Designing a minibinder for a fluoroacetyl-CoA-specific thioesterase-like protein

The target is a fluoroacetyl-CoA-specific thioesterase-like domain-containing protein from Bacteroidota.

Target sequence: MDINISPGCVKQSAFIVGNSHTASFLGSGTLEVLATPALIAFLENTAMECVQNSLPKGFTTVGTYIEMNHLKATALGKEVNTEAVLQSFEGKRLVFGIVAYCGDDLIASGIHHRFIVNIQPFLDKL

Starting binder sequence: SEEEREQERLQRELVEAVKRKRRKYKKAKGKPKGSKAYKEKEKAFEEFKEAQERLTEFARRLAQQ

Folding the sequences together gives this model.
């Protein structure tokens, strides 16, 4: 089955930092600021959506690696813009560049790997 | 400090470069394969990728300080 994905796919998304996204809420810290794991989840979602619509029916991607430097704290109520760029695609492995901004501020940057999987066989092996 | 101001200047330059290269790439995206314009699209993508890689490397260095 041919997969019609090539490097150069770009996806941008946005979210507002809500109460459930804060470090104090998630237990990853004590402050009411955007939690690192919440930002990671939004960045993974952006990368996943970058390619999902280009996959054959019955296929998806699963995350296998993430490196992210969370450079600047973001307050409750701020809008965060995320971006994922497919930098390479070899076999079933996808490598994305990921970044996040709040306005003109760079708040995070990193690299994310995902693997294309056939959903049902993947789940059957768990 | 003067070092902090230089880091902020470099960060801004790197972010603006990513934005500029992304815009150039988006304008070039969708060119027919095999054309001279398609080769320009491929070059624009490589430049966009390089700008983002520089931003990521900067972020790594900043996190180590």
């Amino acid at each position: 089955m041919d997969i019609n994905i090539s490097p150069g796919c770009v996806k941008q998304s946005a979210f507002i930092v809500g109460n459930s996204h804060t470090a104090s809420f998630l237990g990853s810290g004590t402050l009411e600021v955007l939690a690192t794991p919440a930002l990671i989840a939004f960045l993974e979602n952006t990368a996943m959506e970058c390619v999902q619509n280009s996959l054959p029916k019955g296929f998806t991607t699963v995350g296998t690696y993430i490196e992210m430097n969370h450079l600047k704290a973001t307050a409750l109520g701020k809008e965060v813009n995320t971006e994922a760029v497919l930098q390479s695609f070899e076999g079933k492995r996808l490598v994305f560049g990921i970044v996040a901004y709040c306005g003109d501020d760079l708040i995070a940057s990193g690299i994310h790997h995902r693997f294309i999987v056939n959903i049902q066989p993947f789940l059957d092996k768990l | 400090s003067e070092e902090e101001r230089e880091q902020e200047r470099l960060q801004r330059e790197l972010v603006e470069a990513v934005k500029r290269k992304r815009r150039k790439y988006k304008k070039a995206k969708g060119k027919p394969k095999g054309s001279k314009a398609y080769k320009e699209k491929e070059k624009a993508f490589e430049e966009f990728k390089e700008a983002q890689e520089r931003l990521t490397e900067f972020a790594r260095r900043l996190a180590q300080q």

All structures and binding effects described here are predicted by computation, and none has been measured.

1. What happens with isoleucine in place of the binder's Leu55? The swap is predicted to be damaging. Leu55, on the second helix, rests against the target's Leu106, but the variant has no reliable docked position. Isoleucine is equally hydrophobic, so its branch close to the backbone may be the difficulty.

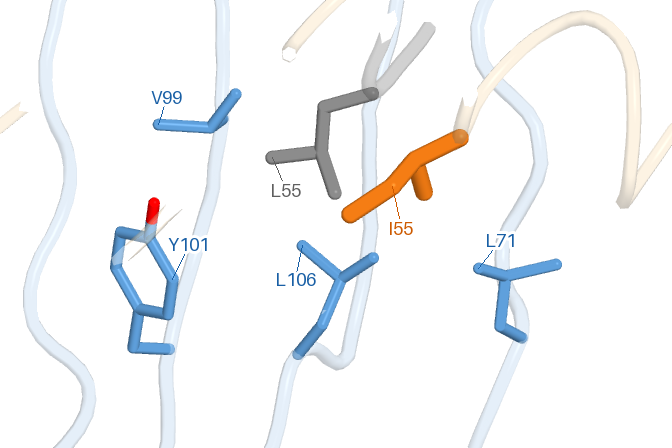
Isoleucine in place of Leu55, overlaid near target Leu71, Val99, Tyr101 and Leu106, with the old side chain gray, the new one orange and the target's residues blue. In every panel, a dashed line is a polar contact in that particular model; the text follows the consensus of the predictions, so the two can differ.

2. How does the binder fare with tryptophan in place of Tyr25 and leucine in place of Arg60? Predicted binding is reduced, and the docking becomes uncertain. Tyr25, on the first helix, hydrogen-bonds to the backbone of target Gly8, while Arg60 forms a salt bridge with target Glu67. The swaps remove the hydroxyl and the charge, and either loss could matter.

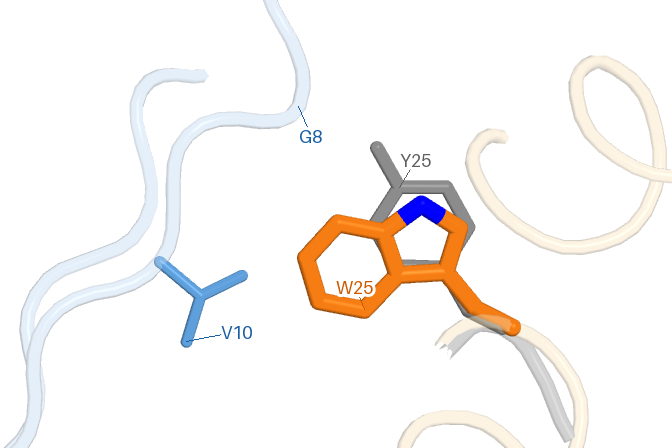
Tryptophan in place of Tyr25, overlaid near target Gly8 and Val10.

3. What does histidine in place of the binder's Arg22 do? It is predicted to be tolerated. Arginine's salt bridge with target Glu83 gives way to hydrogen bonds and packing with Glu83 and Tyr101. The binder shifts, gaining some contacts and losing others, which may even out. The starting design remains the running best.

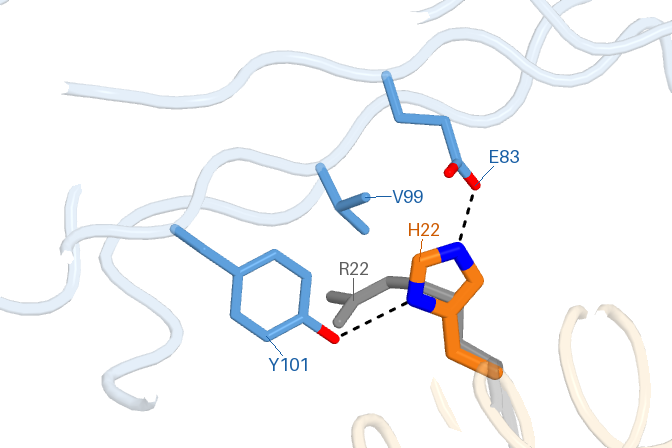
Histidine in place of Arg22, with target Glu83, Val99 and Tyr101.

4. What follows from phenylalanine in place of the binder's Gln11 and asparagine in place of its Gln52? The pair is predicted to be damaging. Gln11 lies against target Leu106, and Gln52 hydrogen-bonds to target Glu83 and Gln87. The variant cannot be placed with confidence, so the added ring and the shortened amide cannot be judged separately.

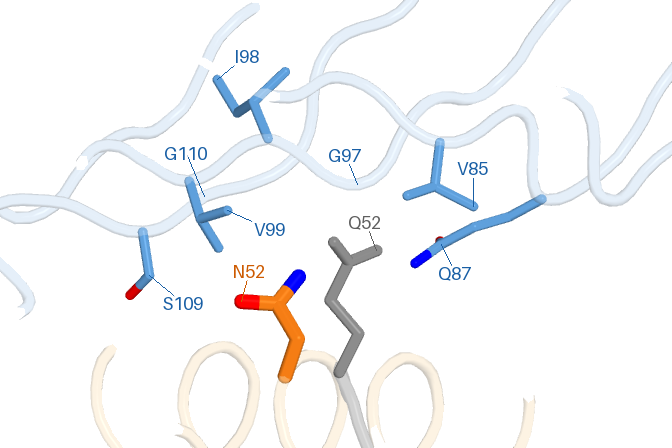
Asparagine in place of Gln52, near target Val85, Gln87, Gly97 and Val99.

5. How does isoleucine in place of the binder's Leu55 fare alongside threonine in place of its Ala59? Predicted binding is reduced, with no dependable binding geometry. The original residues touch target Leu106 and Leu71, respectively. Both replacements branch near the backbone, which helices tend to disfavor, but isoleucine alone already does comparable harm in the model.

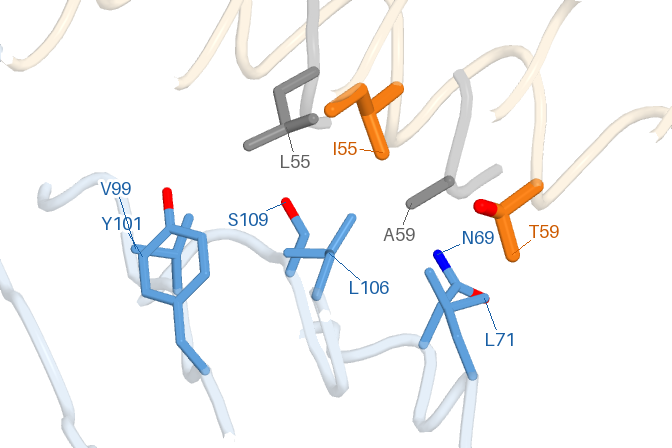
Isoleucine and threonine in place of Leu55 and Ala59, overlaid near target Asn69, Leu71 and Leu106.

6. What about methionine in place of the binder's Lys26 and asparagine in place of its Thr56? Together they are predicted to be advantageous. Met26 trades a hydrogen bond with target Gln12 for hydrophobic packing on Val10. Asn56 keeps threonine's hydrogen bond to target Ser109 and adds one to the backbone of Gly110. Either may help, and both enter the running best.

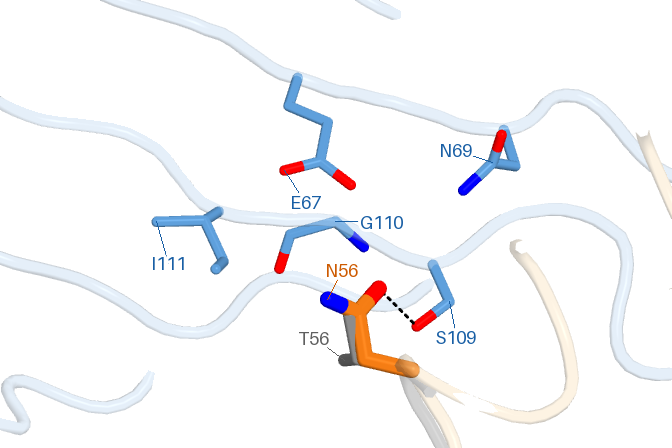
Asparagine in place of Thr56, with target Ser109, Gly110 and Ile111.

7. What is the effect of phenylalanine in place of the binder's Lys19 and asparagine in place of its Leu55? Predicted binding is greatly reduced, and no convincing complex emerges. Phenylalanine cannot reproduce lysine's salt bridge to target Asp104, and asparagine puts a polar group where leucine meets target Leu106. Both are plausible costs.

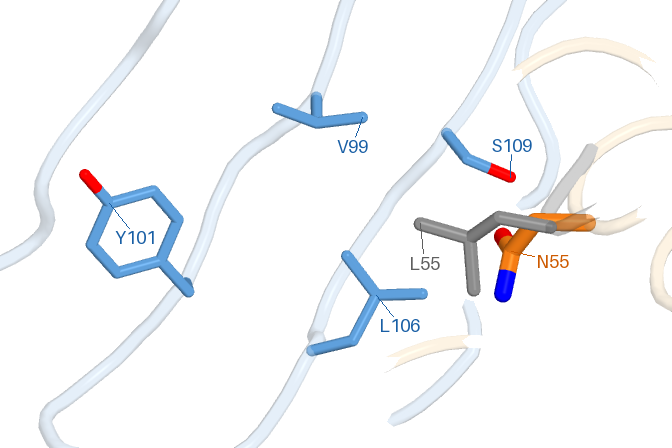
Asparagine in place of Leu55, near target Val99, Tyr101 and Leu106.

8. How does the binder respond to tryptophan in place of Tyr25 with valine in place of Phe48? This variant is predicted to be severely damaging, leaving its placement unresolved. Tryptophan lacks tyrosine's hydroxyl for the backbone of target Gly8, and valine may be too short to cover target Val85 as phenylalanine does.

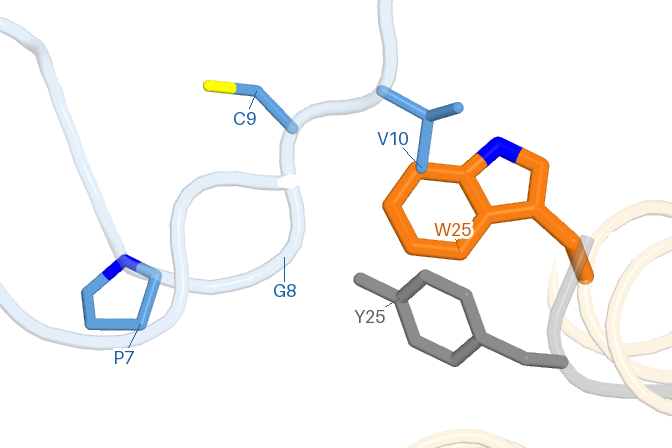
Tryptophan in place of Tyr25, overlaid near target Pro7, Gly8, Cys9 and Val10.

9. What comes of methionine in place of the binder's Gln52 and serine in place of its Asn56? Predicted binding is essentially unchanged. Met52 gives up the hydrogen bond to target Gln87 but lies against Gly97 and Val99, while Ser56 only grazes target Ser109, Gly110 and Ile111. New packing may offset lost hydrogen bonds. Neither swap is kept.

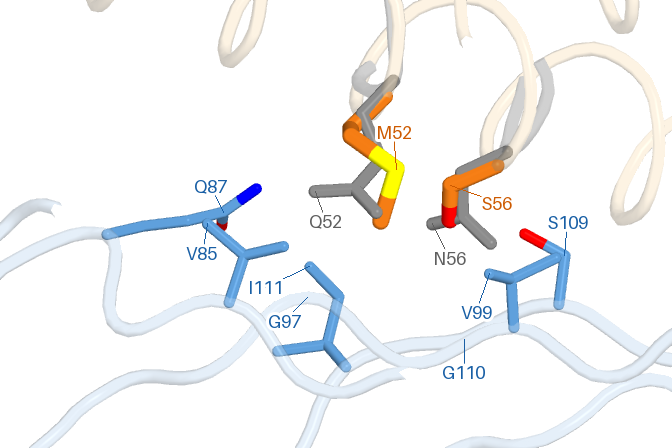
Methionine and serine in place of Gln52 and Asn56, with target Gln87, Gly97, Val99 and Ser109.

10. Does histidine in place of the binder's Lys29 make a difference? The swap is predicted to be damaging. Lysine only brushes target Gly8, Cys9 and Val10, and histidine makes no lasting contact. So faint an interaction explains little, though lysine's reach or charge may matter.

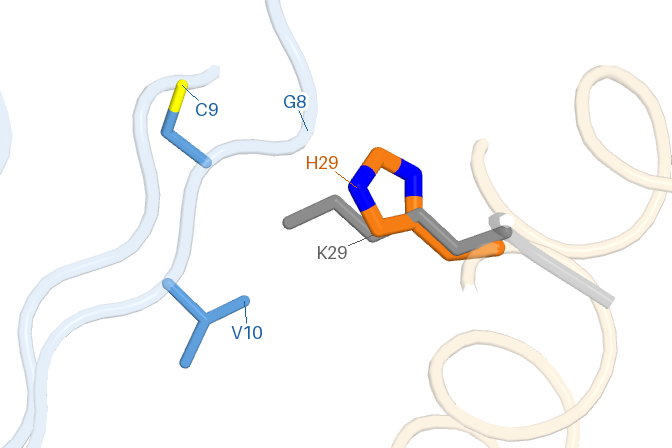
Histidine in place of Lys29, near target Gly8, Cys9 and Val10.

11. What happens with leucine in place of the binder's Ala59? Predicted binding is improved. Alanine touches only target Leu71, whereas leucine also reaches Asn69, probably covering this patch more fully. Binder Lys19 gains a hydrogen bond to the backbone of target Asp104, although binder Gln11 and Leu55 leave target Leu106. Leu59 joins the running best.

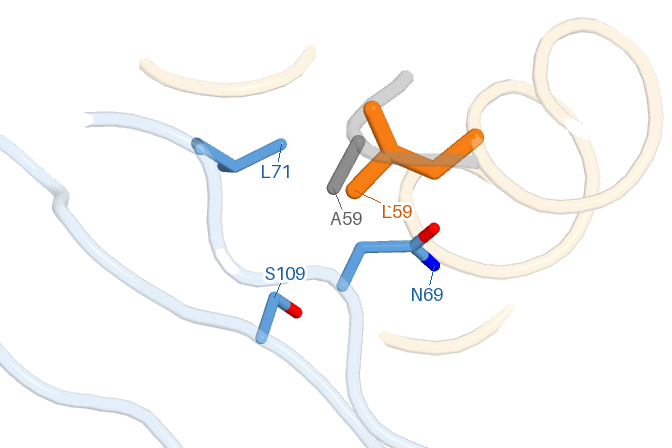
Leucine in place of Ala59, with target Asn69, Leu71 and Ser109.

12. How do tyrosine in place of the binder's Lys19 and isoleucine in place of its Gln52 fare? Predicted binding falls steeply, and the model finds no trustworthy arrangement. Lys19 hydrogen-bonds to the backbone of target Asp104, and Gln52 to target Gln87. A rigid ring may suit the Asp104 loop poorly, and isoleucine's side chain cannot hydrogen-bond, but their shares are unknown.

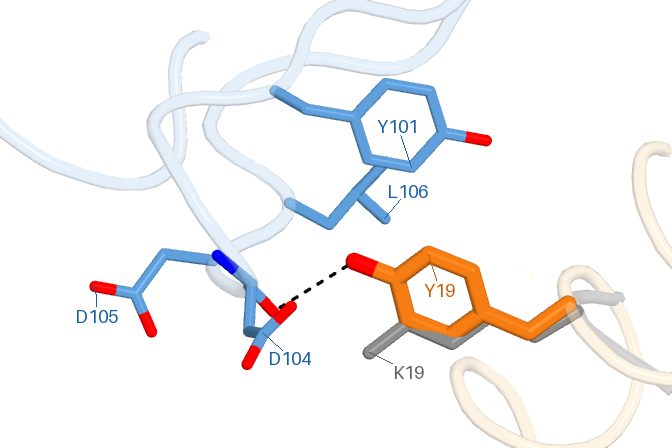
Tyrosine in place of Lys19, near target Tyr101, Asp104, Asp105 and Leu106.

13. What results from valine in place of the binder's Arg22 and leucine in place of its Asn56? The combination is predicted to be damaging. Val22 touches target Tyr101 but loses Glu83. Leu56 meets target Glu67 and Ile111, abandoning the hydrogen bonds to Ser109 and Gly110, and binder Leu59 slips off target Leu71. Fresh contacts around target Asp104 and Leu106 apparently do not compensate.

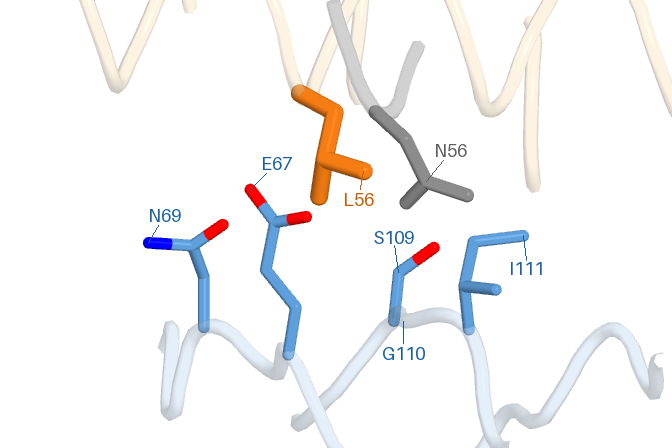
Leucine in place of Asn56, with target Glu67, Ser109, Gly110 and Ile111.

14. What about tyrosine in place of the binder's Phe48 and valine in place of its Leu62? Predicted binding is improved, and both swaps pass into the running best. Phe48 packs against target Val85, whereas Tyr48 hydrogen-bonds to Glu83, and binder Lys29 now touches target Val10. Neither residue at position 62 holds a lasting contact, so the hydroxyl is the likelier contributor, though it is not tested alone.

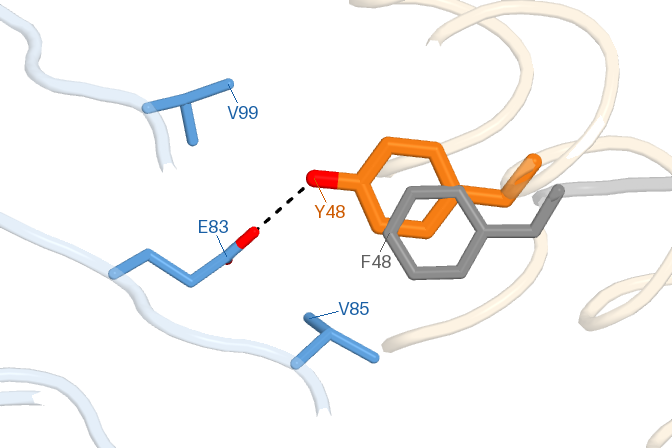
Tyrosine in place of Phe48, with target Glu83, Val85 and Val99.

15. What do histidine in place of the binder's Arg22 and arginine in place of its Glu53 do together? They are predicted to be highly damaging. His22 hydrogen-bonds to target Glu83 but lacks arginine's salt bridge and Tyr101 contact. Binder Lys19 also loses its salt bridge to target Asp104, and Lys29 leaves target Val10. Position 53 stays clear of the target, so contacts do not explain its role.

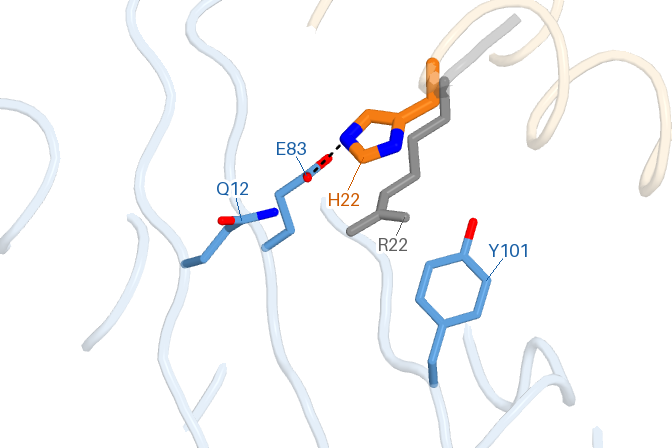
Histidine in place of Arg22, with target Gln12, Glu83 and Tyr101.

16. How does glutamate in place of the binder's Tyr48 behave? Predicted binding is sharply reduced, with no credible docking. Tyrosine donates a hydrogen bond to target Glu83. Glutamate removes the ring and brings a negative charge near that acidic residue, probably causing repulsion.

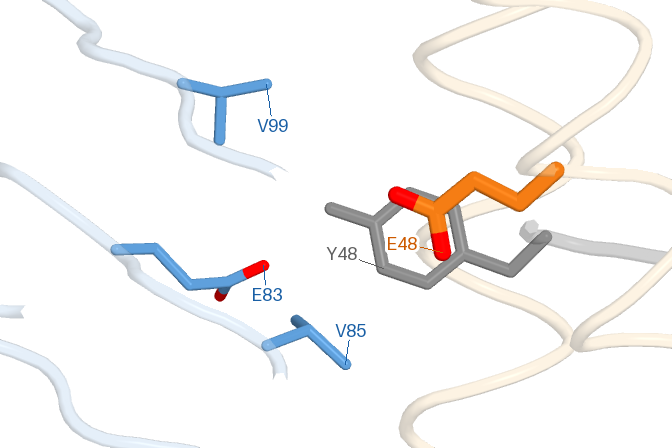
Glutamate in place of Tyr48, near target Glu83, Val85 and Val99.

17. What happens with histidine in place of the binder's Arg22 and isoleucine in place of its Gln52? The pair is predicted to be severely damaging, and the binder's position becomes unclear. The swaps remove the groups that form a salt bridge with target Glu83 and a hydrogen bond with Gln87. Methionine's earlier result suggests that losing the Gln87 bond is not the whole explanation.

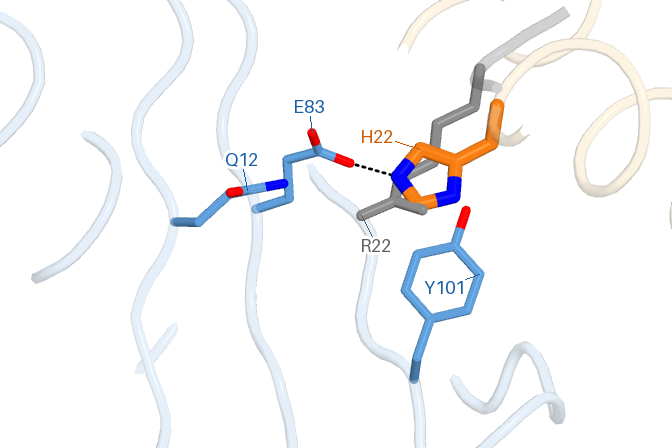
Histidine in place of Arg22, near target Gln12, Glu83 and Tyr101.

18. And histidine in place of the binder's Arg22 with leucine in place of its Phe45? Predicted binding is much reduced. His22 again hydrogen-bonds to target Glu83. Phe45 spans target Pro7, Gly8, Val85 and Gln87, while Leu45 touches Gly8 and Val10, and binder Tyr25 loses its hold on Gly8. The ring may organize this corner, although histidine could share the blame.

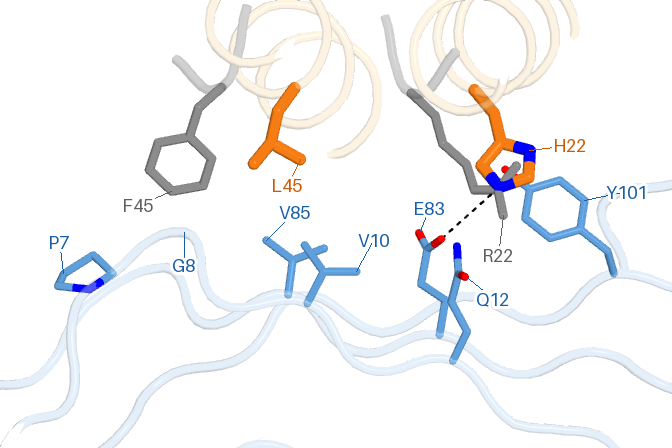
Leucine and histidine in place of Phe45 and Arg22, with target Pro7, Gly8, Val10 and Glu83.

19. What is the effect of leucine in place of the binder's Arg22 and serine in place of its Gln52? These swaps are predicted to be advantageous, and both are kept. Leu22 gives up the salt bridge and packs against target Glu83 and Val85, while Ser52 preserves the hydrogen bond to Gln87. Binder Tyr48 moves from target Glu83 to Val85 and Gln87, perhaps using the room serine leaves. Binder Lys29 now hydrogen-bonds to the backbone of target Gly8.

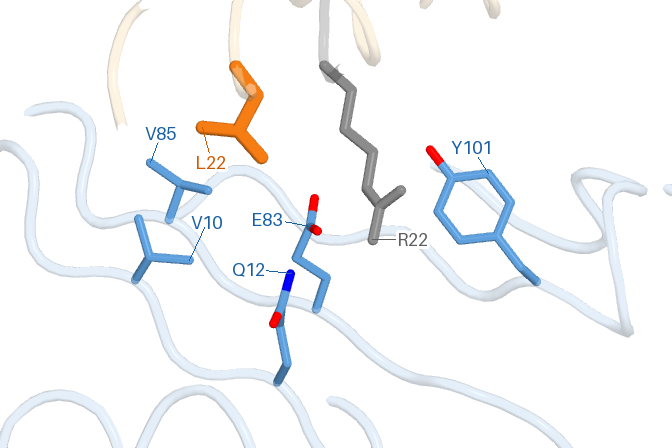
Leucine in place of Arg22, with target Glu83, Val85 and Tyr101.

This last variant is the overall best, with a confidently modelled interface and far better predicted binding than the start. It carries Leu22, Met26, Tyr48, Ser52, Asn56, Leu59 and Val62.

Final binder sequence: SEEEREQERLQRELVEAVKRKLRKYMKAKGKPKGSKAYKEKEKAFEEYKEASERLNEFLRRVAQQ

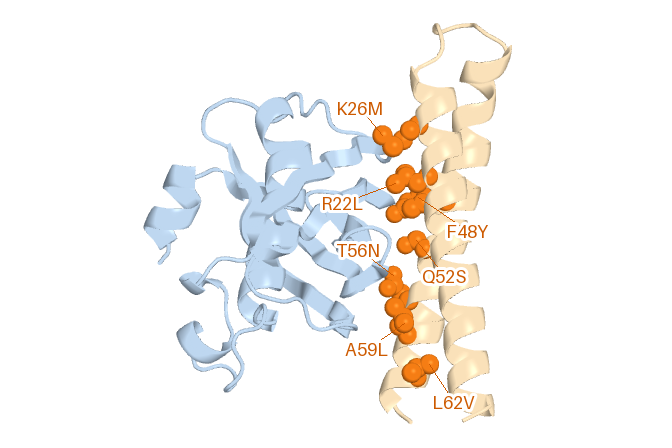
The final complex, with the target pale blue, the binder pale orange and the changed side chains as orange spheres.

Against this target, the predictions favor hydrophobic packing interspersed with well-placed hydrogen bonds. On the binder's first helix, they favor Val15 against target Leu106, Leu22 against Glu83 and Val85, and methionine at 26 against Val10. Tyr25 and the long, flexible lysines at 19 and 29 supply hydrogen bonds to the target's backbone at Gly8 and Asp104.

On the second helix, they favor aromatic rings at 45, over target Pro7 and Gly8, and at 48, over Val85. A small polar residue at 52 suits target Gln87, asparagine at 56 suits Ser109 and Gly110, and Arg60 pairs with Glu67. Leucine at 59, covering target Asn69 and Leu71, is the only swap shown to improve predicted binding by itself.

The clearest things to avoid in the binder, each predicted to be damaging alone, are glutamate at 48, isoleucine at 55 and histidine at 29. Tryptophan at 25, aromatics at 19 and isoleucine at 52 also look unfavorable, but only as members of pairs. Histidine at 22 is tolerated in the starting design yet appears in strongly disfavored pairs later, so a swap needs reassessing when its neighbors change.